The surface this binder covered, on a multiphosphoryl transfer protein from Lentisphaerota, was built from helices and their adjoining loops. It mixed exposed hydrophobic side chains with polar and charged ones, many of them acidic. The binder was a nanobody, numbered here sequentially along its chain rather than by an antibody scheme. All structures and binding outcomes below were computed, and none was measured.

Target sequence: MSKTTSGIFEIINERGFHARPASLFVQQACVFDSKITVRNEATGDHADGKSLMSLLMLAAARGTKLTIVAEGTDAEEALQFLGEMIAKGFDEE

Starting nanobody: EVQLLESGGGLVQAGDSLRLSCAASGRTSSITAMGWFRQAPGKEREFVAAIRWLSGWTYYADSVKGRFTISRDNAKNTVYLQMNSLKPEDTAIYYCAATDSFRSPRPRYPSDFDYWGQGTQVTVSS

Folding the sequences together gives this model.
């Protein structure tokens, strides 16, 4: 059954949500069937989690809180994985 | 720079249970997932189960679903494989594996894992 779930995550890596983390996010988000939406809580801007350009336009710096919404049959799995990636700072300092 | 050490293997009868452990040491804070593979004589190494380290999300091969359970103890840097209702077909060397990357959200191939243990023998007699 399709589900909608959401979580809030903070950008912790020094250079923020730049091209490398955004590219990785898109690559991994596309593995899941769920629709992924990302909201920059500082600006109110929304992005398609499966669009690199959409994510880059968020301009999310270190310390920015993002709300991720996943909707689909694998929504909880998707949210947990994408949240893990953010929590580990995309393996960046 | 992650080292993995399996334990708990042995010889058991069909229908028995056995619990494998795998202790991780070294740069354990970098681990994102751990799992188990097995290799029977003359066969390719086969995926058994995997667990995401932070979330606890689990994945199983169809051949072991309902009989095997993977779990972890984050404080001890240890992953477990509880094997119930063992069959002679489960006879193999069981290998612990770990990764420190996010390249595979659903890790199930040997190439998804960077670190490997030496293996522990499980033999199930009929």
């Amino acid at each position: 059954m399709s589900k909608t779930t959401s979580g809030i995550f903070e950008i912790i890596n020094e250079r923020g949500f730049h091209a490398r983390p955004a590219s990785l996010f898109v690559q991994q988000a596309c593995v899941f069937d769920s629709k992924i939406t990302v909201r920059n809580e500082a600006t109110g801007d929304h992005a398609d989690g499966k669009s690199l350009m959409s994510l880059l336009m968020l301009a999310a710096a270190r310390g920015t809180k993002l709300t991720i919404v996943a909707e689909g049959t694998d929504a909880e799995e998707a949210l947990q994985f994408l949240g893990e990636m953010i929590a580990k700072g995309f393996d960046e300092e | 720079e992650v080292q993995l050490l399996e334990s708990g293997g042995g010889l058991v009868q069909a229908g028995d249970s056995l619990r494998l452990s795998c202790a991780a040491s070294g740069r354990t804070s970098s681990i994102t997932a751990m799992g188990w593979f097995r290799q029977a004589p003359g066969k390719e190494r086969e995926f058994v189960a995997a667990i995401r380290w932070l979330s606890g999300w689990t994945y199983y091969a169809d051949s072991v679903k309902g009989r095997f359970t993977i779990s972890r103890d984050n404080a001890k840097n240890t992953v477990y494989l509880q094997m119930n209702s063992l069959k002679p077909e489960d006879t193999a060397i069981y290998y612990c594996a770990a990764t420190d990357s996010f390249r595979s959200p659903r890790p199930r191939y040997p190439s998804d894992f960077d670190y490997w243990g030496q293996g522990t023998q499980v033999t199930v007699s009929s």

At the start, the nanobody's CDR2 lay along the target helix running from E76 to K88. CDR3 covered the target's F81 and reached across to Q28, V31 and F32, while CDR1 met the edge of the site. Each mutant was made from the current lead, initially this starting design, and compared with it.

The first mutant carried L54I in CDR2, where leucine had rested against the target's E84 and K88. Predicted binding was essentially unchanged, and the mutation was not kept. Isoleucine touched only E84, suggesting that the contact with K88 contributed little.

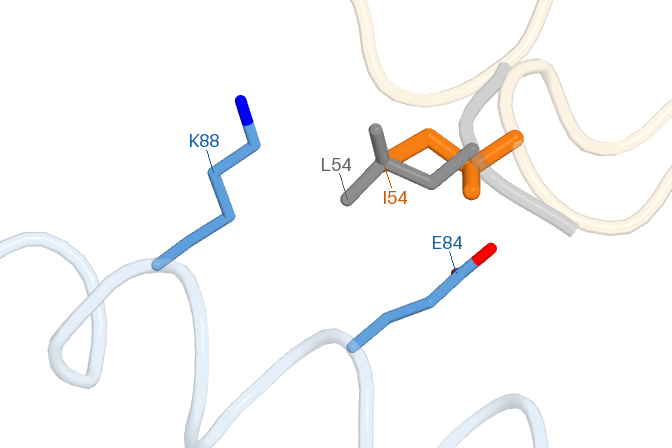
L54I beside the target's E84 and K88, with the old side chain gray, the new one orange and target residues blue. Throughout, dashed lines are the polar contacts of just the one model drawn; the description keeps to bonds found in a majority of the models.

Next came S101L and P105V, both in CDR3. The serine had grazed the target's D91, and the proline had nestled among Q28, V31, F32 and F81. This mutant was predicted to bind more weakly. Both new residues kept the same partners, so the contacts did not explain the loss, and neither mutation could be blamed alone.

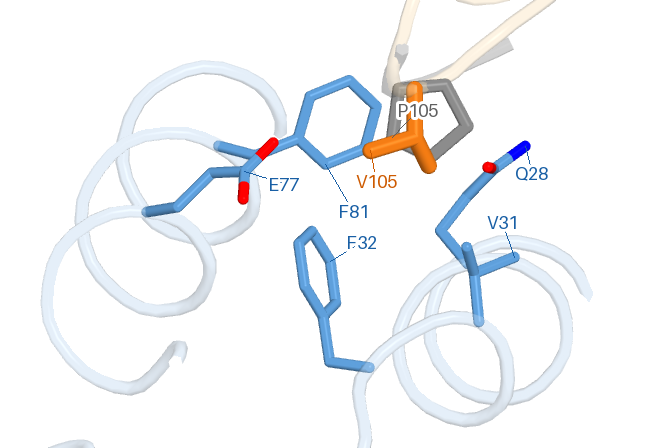
P105V with the target's Q28, V31, F32, E77 and F81.

I31W in CDR1 was paired with R52Y in CDR2. The isoleucine had brushed the target's K88, while the arginine had lain against F81 and formed a salt bridge with E84. The pair was predicted to bind much more weakly, and no reliable bound arrangement emerged. Losing the positive charge or adding aromatic bulk could have been responsible.

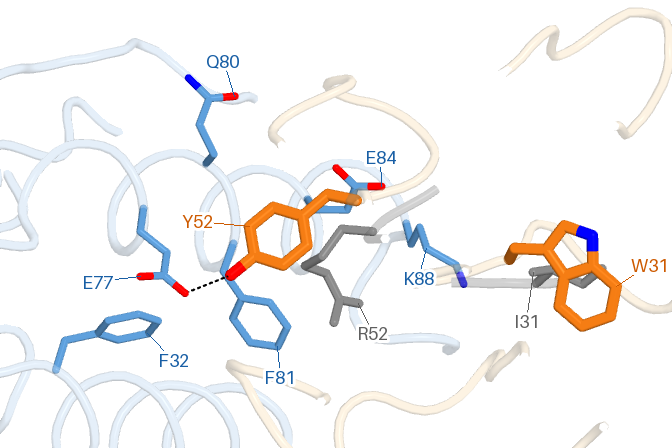
R52Y and I31W near the target's F81, E84 and K88.

Y59M replaced a CDR2 tyrosine that had leaned on the target's E77 and hydrogen-bonded to it. The prediction was for weaker binding. Methionine made no lasting contact with the target, probably because it had neither a hydroxyl to offer the carboxylate nor a rigid ring to hold against it.

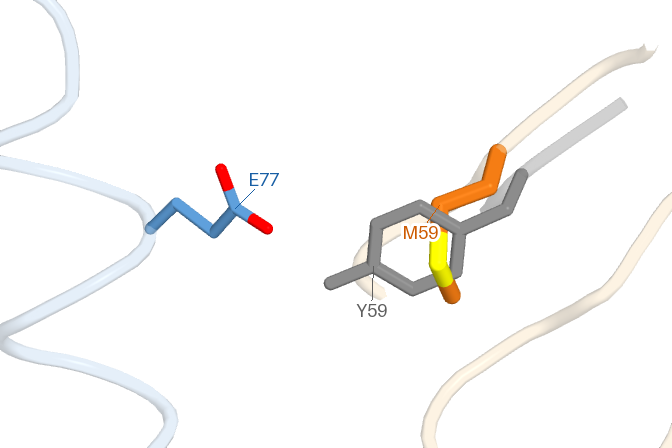
Y59M with the target's E77.

R52L and L54R together moved an arginine along CDR2. R52 had engaged the target's F81 and E84, and L54 had touched E84 and K88. The mutant was predicted to bind more weakly. L52 only skimmed F81, and R54 lay against E84 without forming a salt bridge. Keeping a positive charge nearby was apparently not enough.

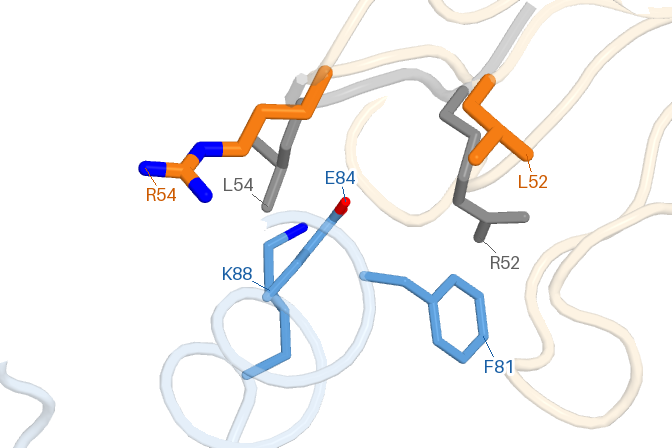
L54R and R52L with the target's F81, E84 and K88.

L54Q put a polar amide in place of the leucine that met the target's E84 and K88. This mutant was predicted to bind more tightly and became the current lead. Glutamine touched only E84. Elsewhere, the binder's W57 gained a hydrogen bond to the target's Q80, and its S29 lost a backbone hydrogen bond to K88. Since isoleucine had also touched only E84, without benefit, polarity may have been what suited this charged neighborhood.

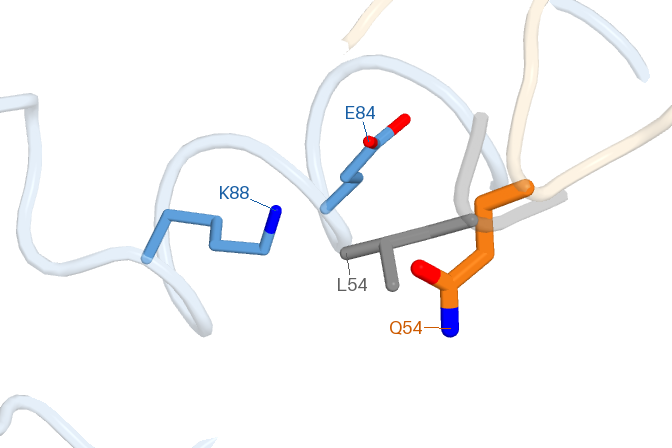
L54Q with the target's E84 and K88.

On that background, S29G in CDR1 was combined with R52L. The serine now only just reached the target's K88, and the arginine rested on F81 without its earlier salt bridge. Much weaker binding was predicted, with no dependable placement on the target. Glycine may have loosened CDR1, or leucine may have been too short to replace arginine.

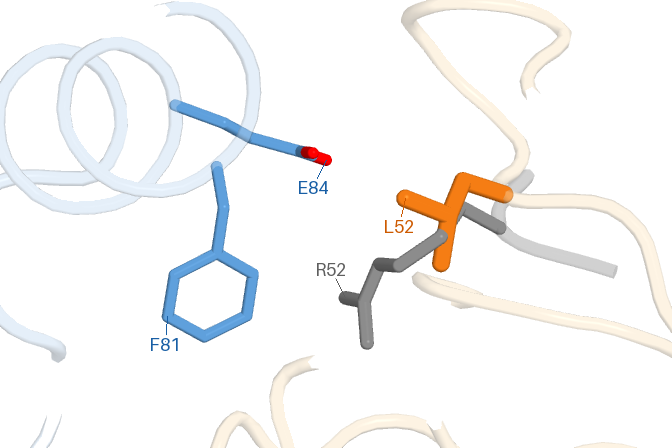
R52L near the target's F81 and E84.

R106W altered a CDR3 arginine that had lain against the target's F32 and formed salt bridges with D74 and E77. This mutation alone was predicted to make the nanobody bind far more weakly, leaving the complex uncertain. Tryptophan might suit a neighboring phenylalanine, but it could not balance the acidic side chains, which was the likely problem.

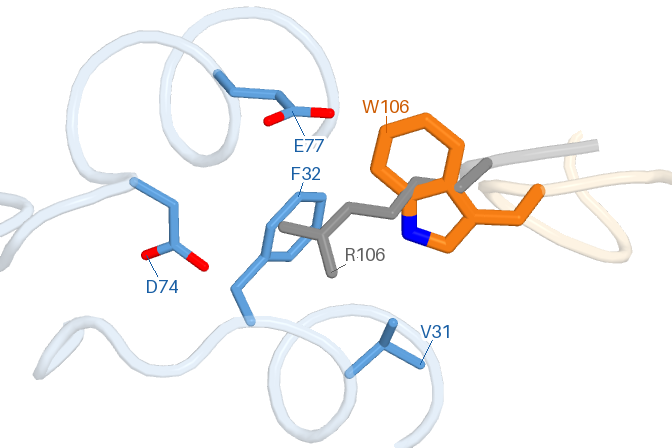
R106W with the target's V31, F32, D74 and E77.

The next mutant combined W57F in CDR2 with D100S in CDR3. The tryptophan had covered the target's E76 and E77 and hydrogen-bonded to Q80, while the aspartate had been at the fringe of D91. Together they were predicted to bind more tightly, and both entered the current lead. F57 kept the contacts with E76 and E77 without the hydrogen bond, and S100 stayed marginal. A smaller ring may have fitted better, or removing a negative charge near D91 may have eased repulsion; the two effects were not separated.

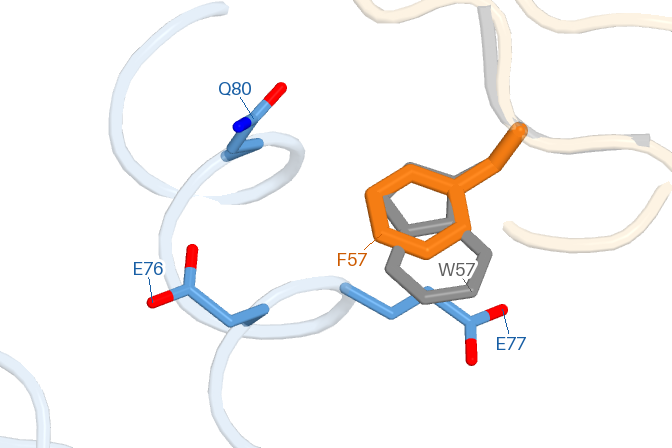
W57F with the target's E76, E77 and Q80.

S55I and F57Y then changed CDR2, where serine had sat against the target's Q80 and phenylalanine against E76 and E77. The result was predicted to bind much more weakly. I55 reached both Q80 and F81, and Y57 touched E77 and hydrogen-bonded to its backbone but left E76. New contacts thus did not guarantee improvement, perhaps because one of the larger side chains displaced the loop.

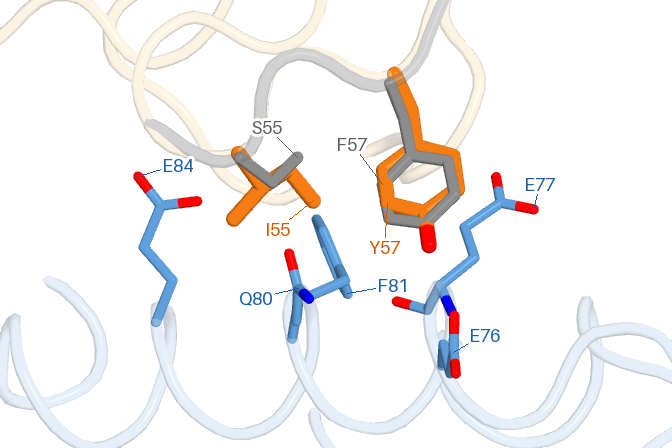
F57Y and S55I with the target's E76, E77, Q80, F81 and E84.

F102R replaced the CDR3 phenylalanine that had spread across the target's F81, E84, M85, K88 and D91, with its backbone hydrogen-bonded to Q28. Predicted binding became far weaker, and the nanobody had no convincing position on the target. Despite the acids nearby, this spot seemed to need a hydrophobic ring against F81 and M85 more than a positive charge.

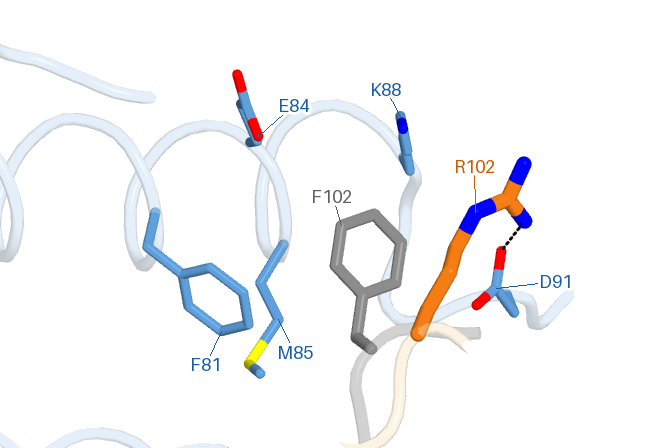
F102R with the target's F81, E84, M85, K88 and D91.

T32A trimmed a CDR1 threonine that had only glanced off the target's E84. The mutant was predicted to bind more weakly. Alanine made no consistent contact, and the binder's F102 lost both its backbone hydrogen bond to Q28 and its contact with D91. The threonine may therefore have helped to position CDR3.

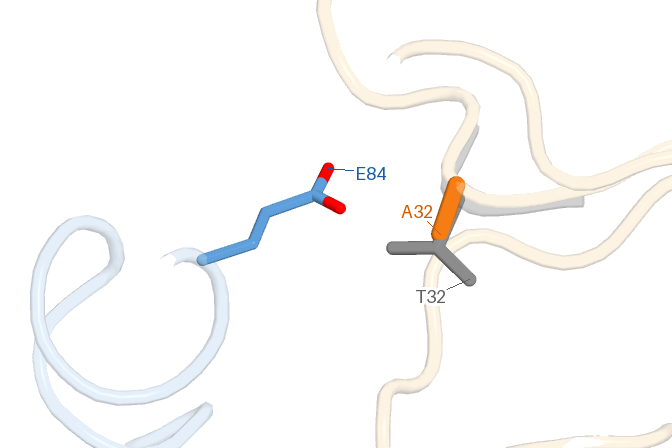
The binder's T32A with the target's E84.

F57M exchanged the CDR2 ring lying over the target's E76 and E77 for a flexible chain. A large weakening of binding was predicted. Methionine touched only E77; meanwhile the binder's R106 settled against E77, and F102 lost its hydrogen bond to Q28. Hydrophobicity alone seemed insufficient here, and a flat ring probably covered the helix better.

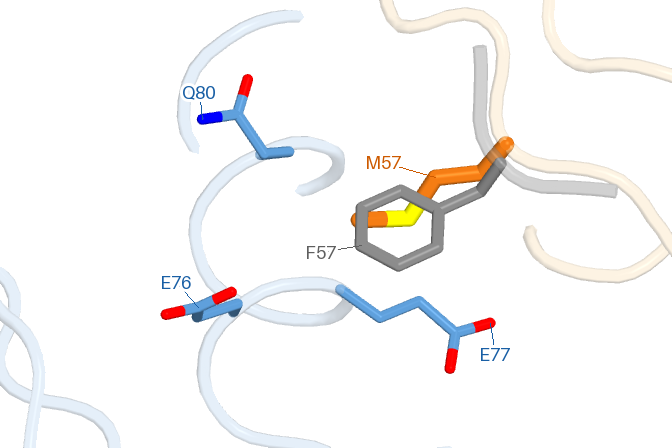
F57M with the target's E76, E77 and Q80.

S101D put an acid in CDR3 where serine had made slight contact with the target's D91. The mutant was predicted to bind about as tightly as the current lead and was not retained. Aspartate remained just as peripheral, while the binder's F57 gained contact with Q80. Position 101 was probably too loosely engaged for the like charges to matter much.

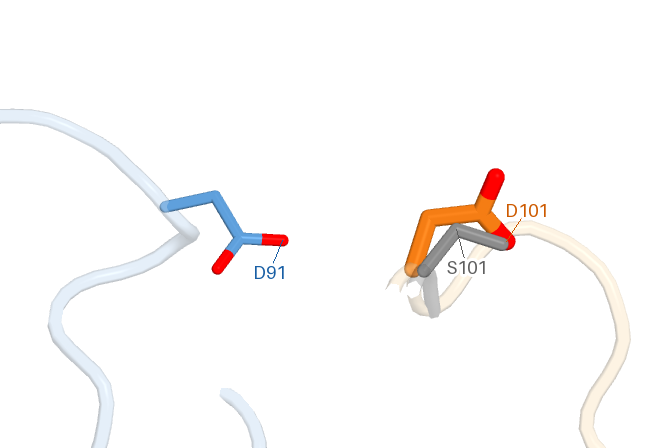
S101D with the target's D91.

R52N and Y59H were made together in CDR2, where arginine had rested on the target's F81 and tyrosine had hydrogen-bonded to E77. This pair was predicted to bind far more weakly. N52 only grazed F81 and E84, and H59 had no persistent partner. Both shorter side chains appeared to lack reach, though their shares of the loss were unknown.

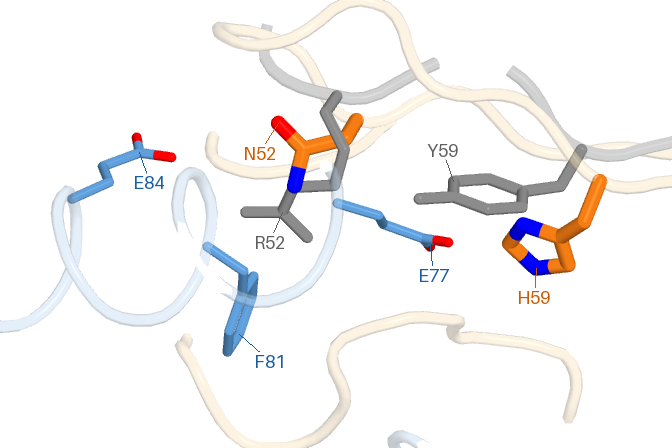
R52N and Y59H with the target's E77, F81 and E84.

R106W was then made on the current lead, which now included W57F and D100S. The arginine still touched the target's F32 and bridged to D74 and E77. Again the mutant was predicted to bind much more weakly, without a trustworthy bound structure. The need for arginine seemed to persist across backgrounds.

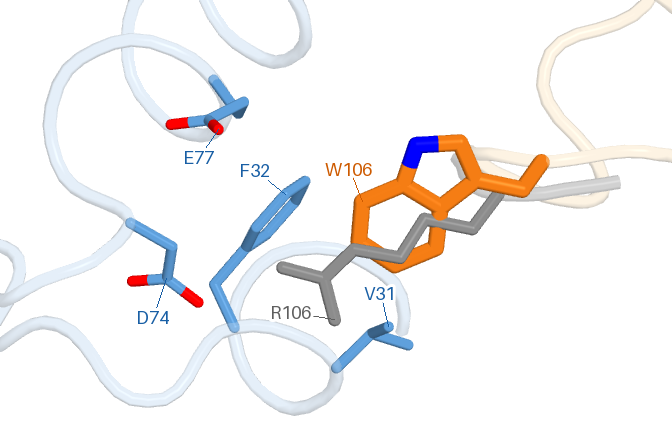
R106W with the target's V31, F32, D74 and E77.

P105A removed the CDR3 proline ring that had sat among the target's Q28, V31, F32 and F81. Tighter binding was predicted, and this mutant became the current lead. Alanine kept F32 and F81 and made a backbone hydrogen bond to Q28. The binder's R106 gained contact with V31, while F102 lost its own bond to Q28. Replacing proline freed a backbone NH, which may have allowed the new bond. Valine had shown no such bond in its double mutant, so small size may also have mattered.

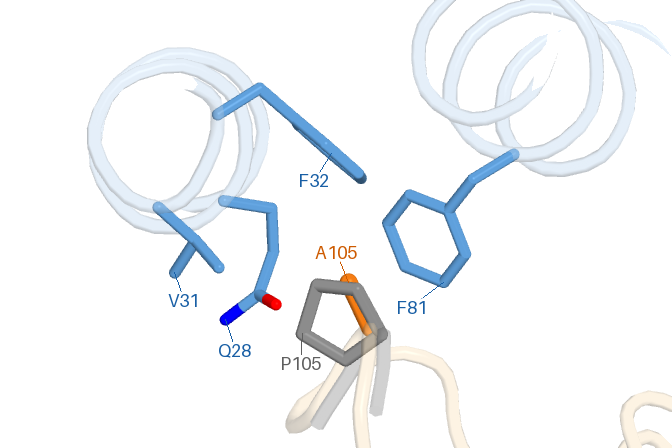
P105A with the target's Q28, V31, F32 and F81.

R106V shortened the CDR3 arginine that now lay against the target's V31 and F32 and paired with D74 and E77. This mutant was predicted to bind far more weakly. Valine made only faint contact with V31 and E77, and the salt bridges were gone. With both a large and a small neutral replacement faring poorly, charge and reach were the likely requirements.

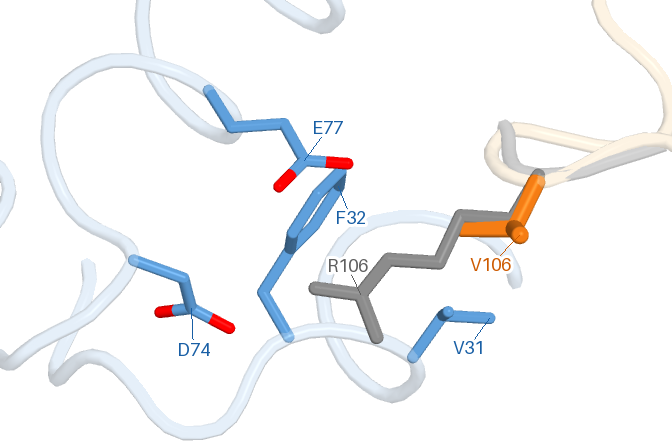
R106V with the target's V31, F32, D74 and E77.

The best design overall carried L54Q, W57F, D100S and P105A. It was predicted to bind much more tightly than the starting nanobody, and its interface was modelled with confidence.

Final nanobody: EVQLLESGGGLVQAGDSLRLSCAASGRTSSITAMGWFRQAPGKEREFVAAIRWQSGFTYYADSVKGRFTISRDNAKNTVYLQMNSLKPEDTAIYYCAATSSFRSARPRYPSDFDYWGQGTQVTVSS

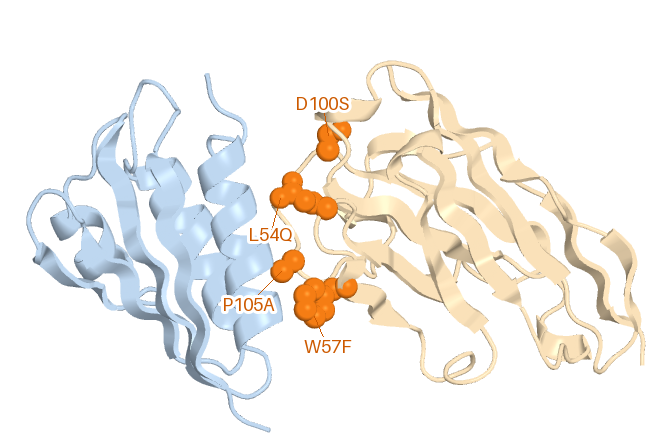
The whole final complex, with the target pale blue, the binder pale orange and side chains that differ from the start shown as orange spheres.

Taken together, the predictions favored a binder that matched each part of this mixed surface. In CDR3, that meant a hydrophobic ring at 102 over the target's F81 and M85, and a long, positive arginine at 106 reaching D74 and E77. Between them, a small alanine at 105 lay against F32 and F81, and the backbone at 103 and 105 hydrogen-bonded to the target's Q28. In CDR2, the predictions favored polar glutamine at 54 beside E84, phenylalanine at 57 over E76, E77 and Q80, and tyrosine at 59 bonding to E77. The binder's R52 and S55 were best left in place, and serine was preferred at 100, although these positions were only ever changed in pairs. The changes to avoid were neutralizing 106, putting a charge at 102, exchanging the ring at 57 or 59 for methionine, and trimming the binder's T32, which seemed to support the interface from its edge.